# Mutating a nanobody against a putative KH-domain RNA-binding protein

The surface covered by the nanobody consisted of neighbouring helices and their adjoining loops, where leucine and isoleucine side chains lay among charged and polar ones. It belonged to a putative KH-domain RNA-binding protein, possibly ribosomal, from Pseudomonadota. All structures and binding outcomes described here were computed, not measured in an assay.

Target sequence: MDTSLKQSLKAKAHHLKPVVLMGAKGLTLPVIEETNVALLAHELIKVKINGIEKSERQIIAIELCKQLHAELIQLIGNTAIIYRENVTD

Starting nanobody: QVQLQESGGGLVQPGGSLRLSCAASGFTFRVFFMSWVRQAPEKGLEWVSTIEAFGSEAYYKDSVKGRFTVSRDNAKNTLYLQMNSLKPEDAAQYYCARVIFKLIYTGEYDDDLRGQGTQVTVSS

Numbering is sequential along each chain rather than by an antibody scheme, and residues are the nanobody's unless assigned to the target. Each step mutated the parent sequence, the best design up to that point.

## 1. F54I/I100K/T106S

In CDR2, F54 lay against target K25, G26 and I52. In CDR3, I100 grazed target Q67 and H69, while T106 made no lasting contact. Relative to the parent sequence, the mutations lowered predicted affinity and were dropped. The variant could not be placed reliably, leaving the cause unclear.

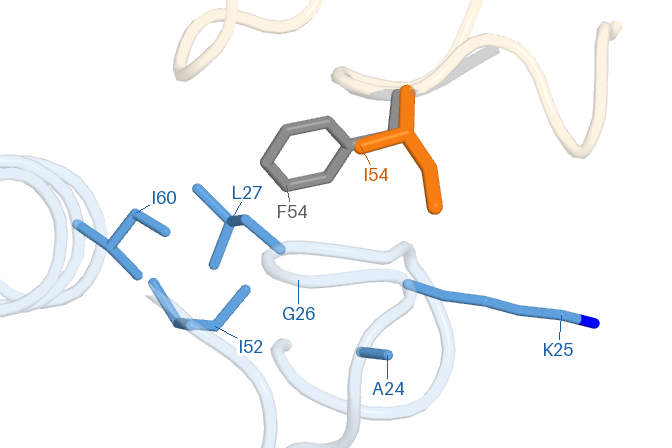
F54I overlaid on the parent's pose near target K25, G26 and I52, with the old side chain gray, the new orange and target residues blue. These views use one predicted model apiece and draw its polar contacts as dashes; the description keeps to bonds found in a majority of the models.

## 2. F54I/S56G/F101G

F54 and S56 shared target K25, while F101 in CDR3 contacted target L29, I32, E33 and Q67. The mutations were predicted to improve binding greatly, and the variant became the parent sequence. I54 retained target K25, G56 made no contact, and G101 formed a backbone hydrogen bond to target E63. R30 packed against target E56, but these sparse contacts hardly explained the gain.

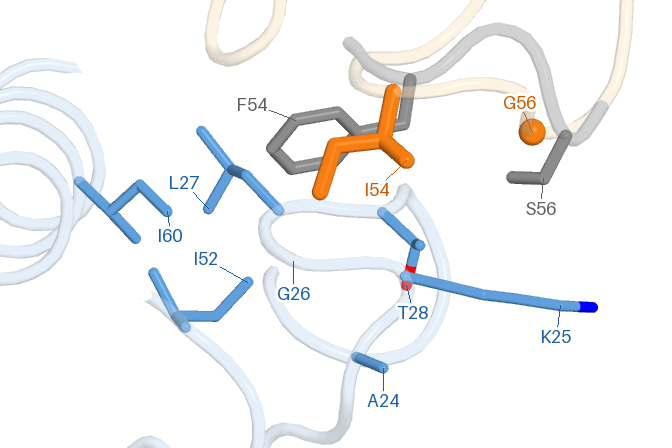
F54I/S56G beside target K25, G26 and I52.

## 3. I100R/K102S

I100 and K102 both brushed target Q67. The predicted outcome was a loss, so the parent sequence stood. Both replacements stayed marginal, although R100 put a positive charge near target K66, which may have repelled it.

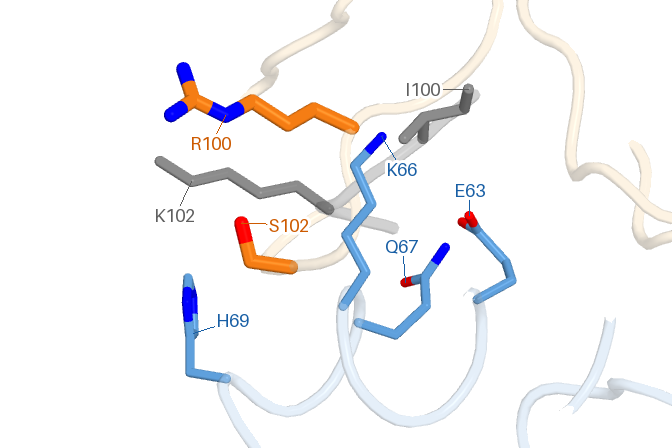
I100R/K102S near target K66, Q67 and H69.

## 4. G55S/E57T/K102Y

G55 and E57 in CDR2 had no stable partners, and K102 skimmed target Q67. The variant was predicted to bind less strongly and was discarded. S55 grazed target K25 and T28, and Y102 only skimmed target Q67, offering no clear explanation.

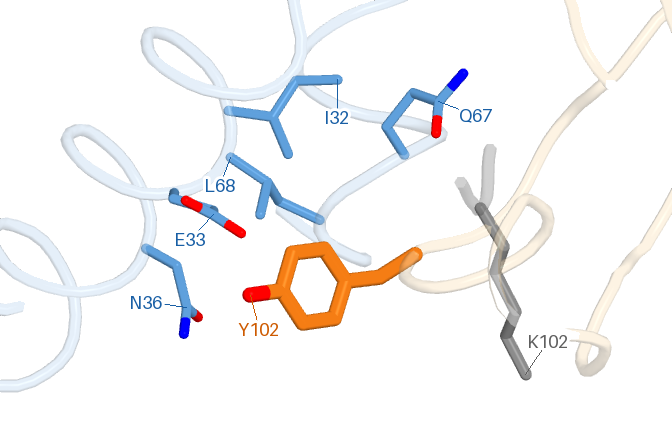
K102Y near target I32, N36 and Q67, with the parent overlaid on the new pose.

## 5. F33N/V99N/G101Q

F33 in CDR1 rested on target L27 and T28, V99 grazed target E63 and Q67, and G101 hydrogen-bonded to target E63. With these mutations, predicted binding weakened sharply, and none was kept. No reliable pose emerged, possibly because a small amide could not replace the ring against target L27.

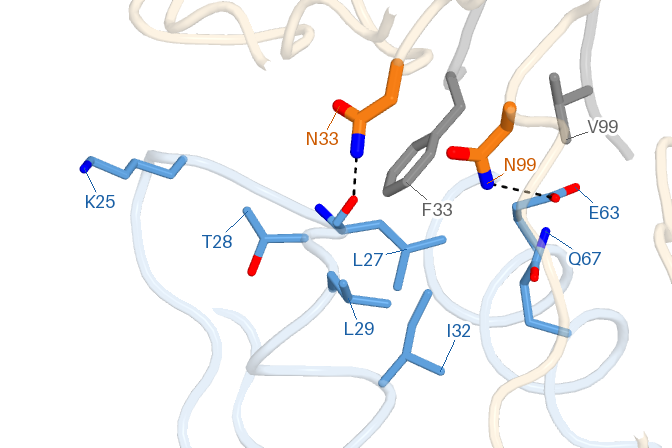
F33N/V99N with target L27, T28, E63 and Q67.

## 6. R30Y/E52H

R30 in CDR1 formed a salt bridge with target E56, while E52 in CDR2 touched target T28 and hydrogen-bonded to the backbone of target L29. The pair was predicted to disfavor complex formation severely and was dropped. The pose became uncertain, plausibly because two polar anchors were removed together.

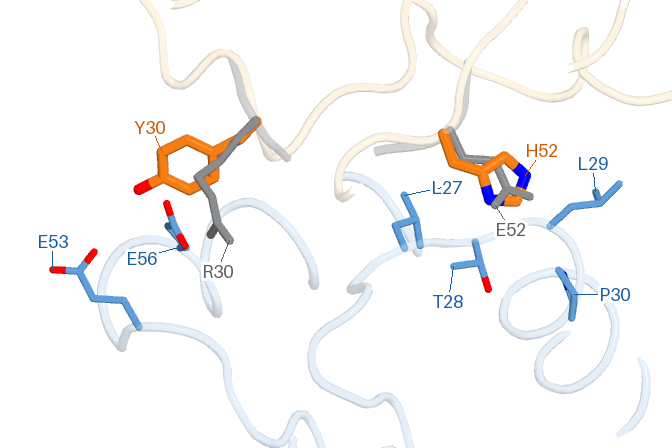
R30Y/E52H overlaid on the parent's pose near target T28, L29 and E56.

## 7. A53G/G101F/K102Y

A53 in CDR2 grazed target K25 and L27, G101 bonded to target E63, and K102 brushed target Q67. Against the parent sequence, the mutations raised predicted affinity and were carried forward. G53 made no contact, but F101 covered target Q67 and H69, Y102 and I104 met target L29, and Y105 met target E33. Broader CDR3 packing probably contributed, though no mutation was isolated.

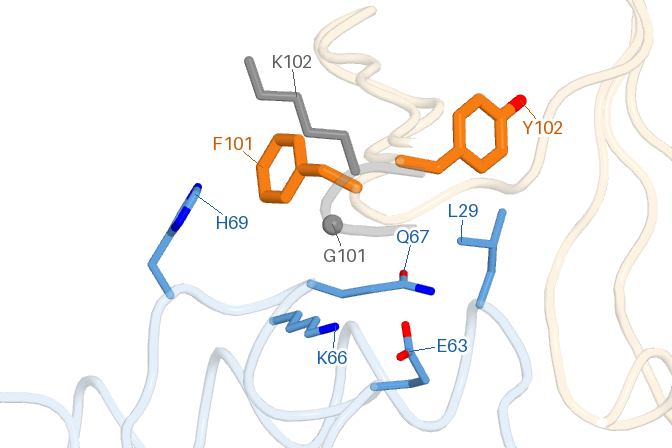
G101F/K102Y with target L29, Q67 and H69.

## 8. F101P/Y109F

F101 lay on target Q67 and H69, whereas Y109, later in CDR3, had no partner. The mutations made little difference to predicted binding, and the parent sequence stayed. P101 only grazed target L29 and Q67, and Y102 and Y105 lost packing, suggesting that this particular CDR3 arrangement was dispensable.

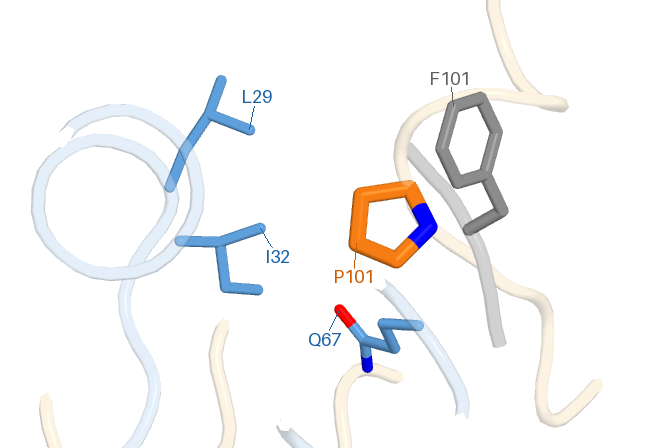
F101P near target L29, I32 and Q67, with the parent overlaid on the new pose.

## 9. G55S/F101E

G55 skimmed target K25, and F101 covered target Q67 and H69. The computed outcome was a large loss, and the variant was rejected. The nanobody adopted a different pose, with S55 near target K48 and E101 salt-bridged to target K25. The carboxylate may have suited that lysine better than the original site.

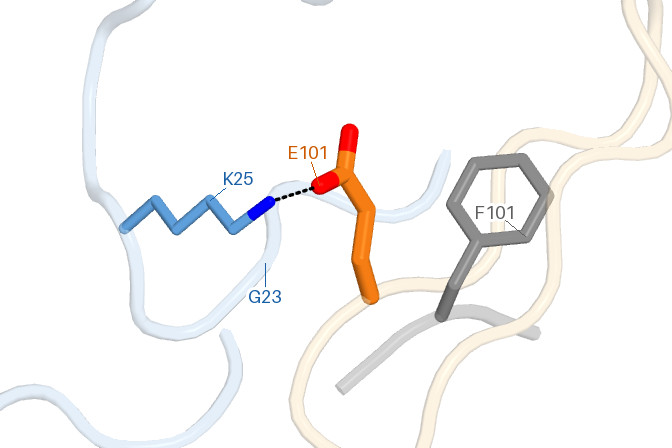
F101E near target G23 and K25, with the parent overlaid on the new pose.

## 10. Y59M/I100Q/F101N

Y59 in CDR2 leaned on target L29, I100 grazed target K66 and Q67, and F101 covered target Q67 and H69. The variant was expected to bind less strongly and was set aside. All three replacements made only glancing contacts, and Y102 left target L29, so reduced nonpolar packing was a plausible cause.

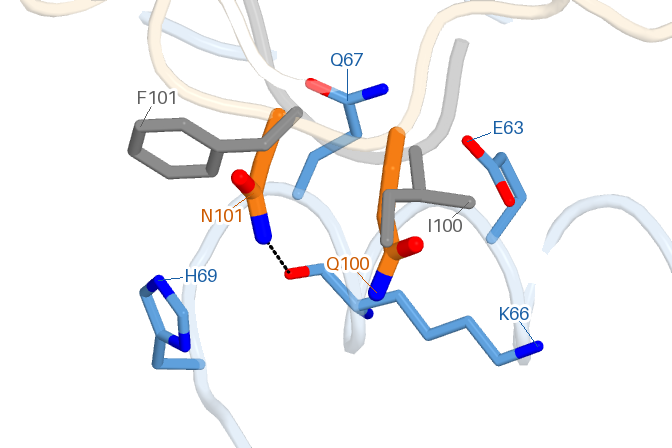
I100Q/F101N near target K66, Q67 and H69.

## 11. T28N/Y105F

The nanobody's T28 in CDR1 touched target I59, and Y105 in CDR3 touched target E33. With these mutations, predicted binding improved, giving a new parent sequence. N28 hydrogen-bonded to target E56, and F105 settled on target L29. V99 and I100 engaged target Q67, while F101 stopped packing there and on target H69. Either new pairing, amide with carboxylate or phenyl ring with leucine, could have helped.

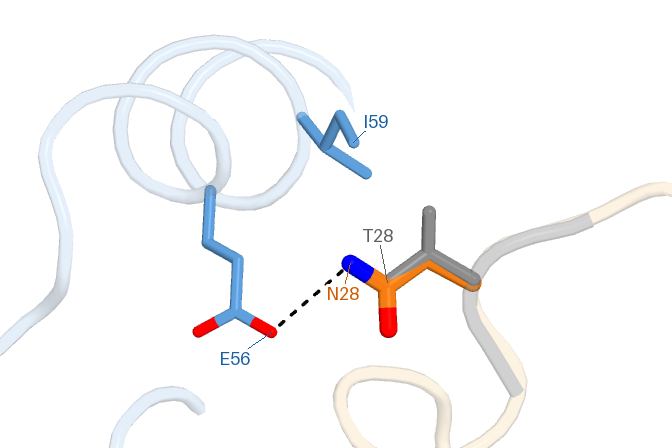
T28N beside target E56 and I59.

## 12. I100K/L103G

I100 packed against target K66 and Q67, and L103 against target H69. The mutations were expected to disfavor complex formation and were not retained. K100 made only light contact, G103 made none, and V99 lost its backbone hydrogen bond to target Q67. Repulsion from target K66 or a looser CDR3 may have been responsible.

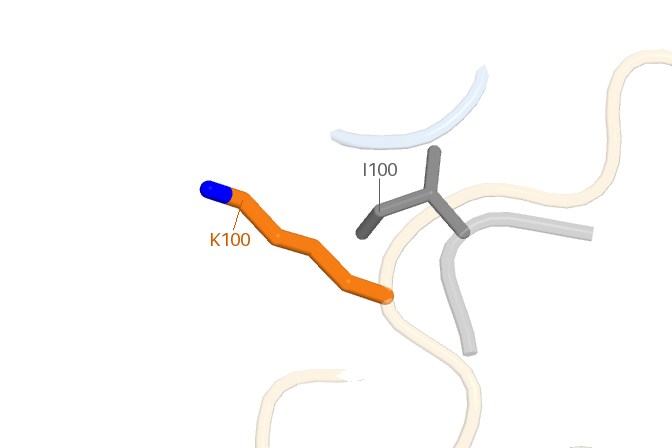
I100K with the parent overlaid on the new pose and no target residue close enough to draw.

## 13. E57T/L103G

E57 had no stable partner, while L103 rested on target H69. Compared with the parent sequence, the mutations lowered modelled affinity and were dropped. Neither replacement contacted the target, and V99 and I100 lost their hold on target Q67. The loss shared with step 12 implicated L103G, without isolating it.

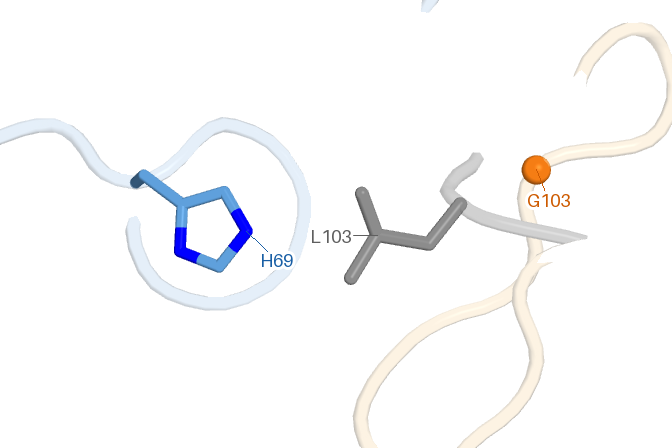
L103G beside target H69.

## 14. G55S/I100K/D111F

G55 grazed target K25, I100 lay against target K66 and Q67, and D111 in CDR3 had no partner. The mutations were predicted to impair binding greatly and were discarded. S55 pressed on target K25, K100 only brushed target Q67, F111 made no contact, and N28 lost target E56. Lysine again seemed a poor substitute for isoleucine, though the other mutations may have contributed.

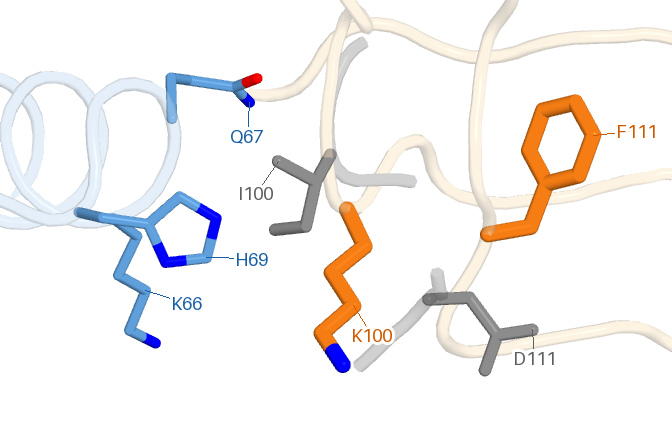
I100K/D111F with target K66, Q67 and H69.

## 15. N28H/F33T/D112Y

N28 bonded to target E56, F33 covered target L27, T28 and I32, and D112 in CDR3 formed a salt bridge with target K66. The predicted outcome was a large loss, leaving the parent sequence unchanged. H28 preserved the hydrogen bond, but T33 scarcely reached target L27 and Y112 lost the bridge, making those two the likelier causes.

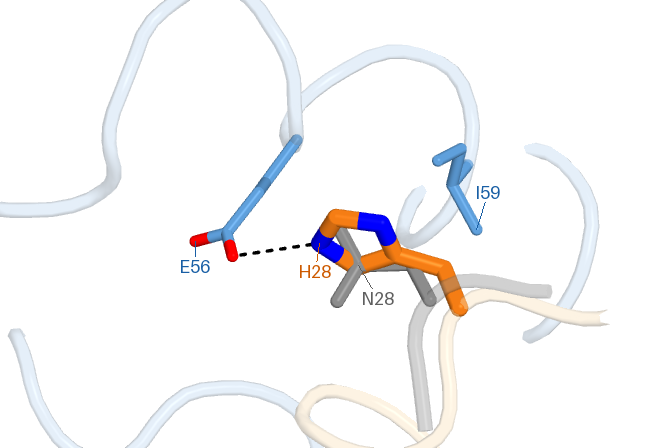
N28H beside target E56 and I59.

## 16. F33Y/F105Y

F33 sat against target L27, T28 and I32, and F105 against target L29. The variant was predicted to bind far less strongly and was rejected. No dependable pose was found. Because earlier parent sequences had tolerated Y105, the likelier problem was a hydroxyl in the largely nonpolar site around position 33.

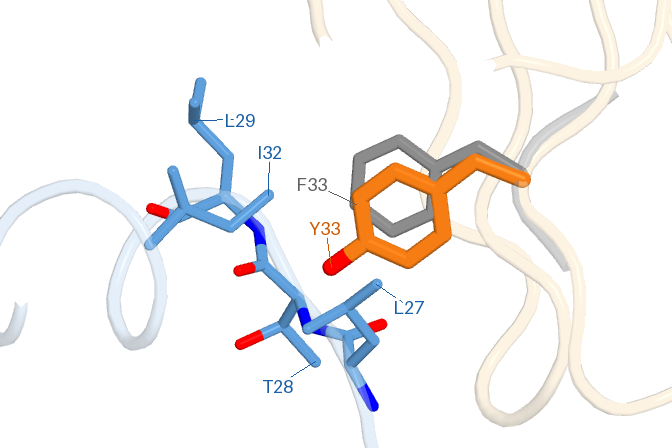
F33Y overlaid on the parent's pose near target L27, T28 and I32.

## 17. F32S/F33I/F101P

F32 contacted target I59 and E63, F33 covered target L27, T28 and I32, and F101 touched target L29 and bonded to target Q67. With these mutations, predicted binding weakened greatly, and the parent sequence stood. S32 lost contact, I33 reached target L29 instead of I32, and P101 kept only target L29. Since F101P had been tolerated in step 8, losing the CDR1 rings probably mattered more.

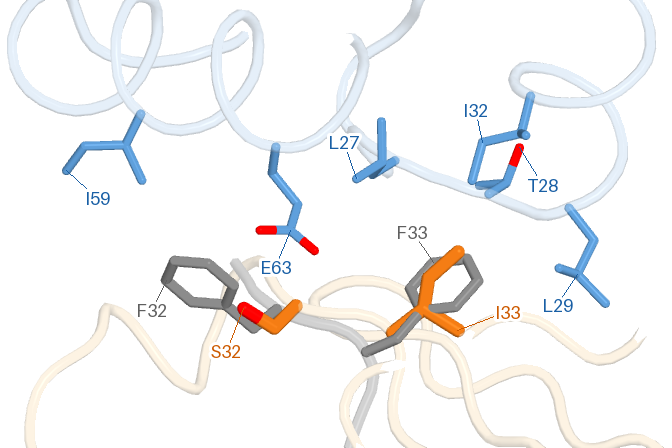
F32S/F33I with target L27, I32, I59 and E63.

## The resulting design and the target's preferences

The best design came from step 11 and was predicted to bind far better than the starting nanobody. It carried T28N/A53G/F54I/S56G/K102Y/Y105F, with F101 restored.

Final sequence: QVQLQESGGGLVQPGGSLRLSCAASGFNFRVFFMSWVRQAPEKGLEWVSTIEGIGGEAYYKDSVKGRFTVSRDNAKNTLYLQMNSLKPEDAAQYYCARVIFYLIFTGEYDDDLRGQGTQVTVSS

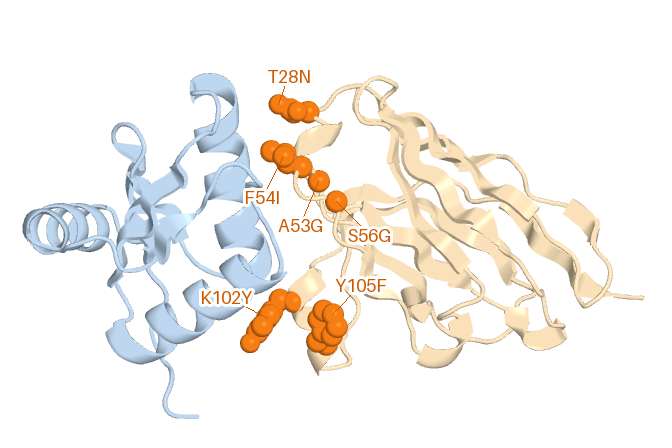
The final complex, with the target pale blue, the nanobody pale orange and side chains that differ from the start as orange spheres.

The predictions favored nonpolar packing bordered by polar anchors, although mutations always came in groups and individual roles remained inferences. Phenylalanine at position 33, against target L27, T28 and I32, was the clearest preference, as every variant replacing it fared far worse. F32 covered target I59, while Y59, F101 and F105 gathered around target L29. Aliphatic side chains were favored at position 100, beside target K66 and Q67, and at position 103, beside target H69.

Among polar contacts, the favored design paired N28 and R30 with target E56, E52 with the backbone of target L29, Y102 with target N36, and D112 with target K66, while CDR3 made backbone hydrogen bonds to target Q67. Position 101 was more permissive, accepting glycine or proline in some backgrounds. The predictions argued against polar or charged side chains at positions 100 and 101, glycine at 103, serine at 55, and even an added hydroxyl at 33.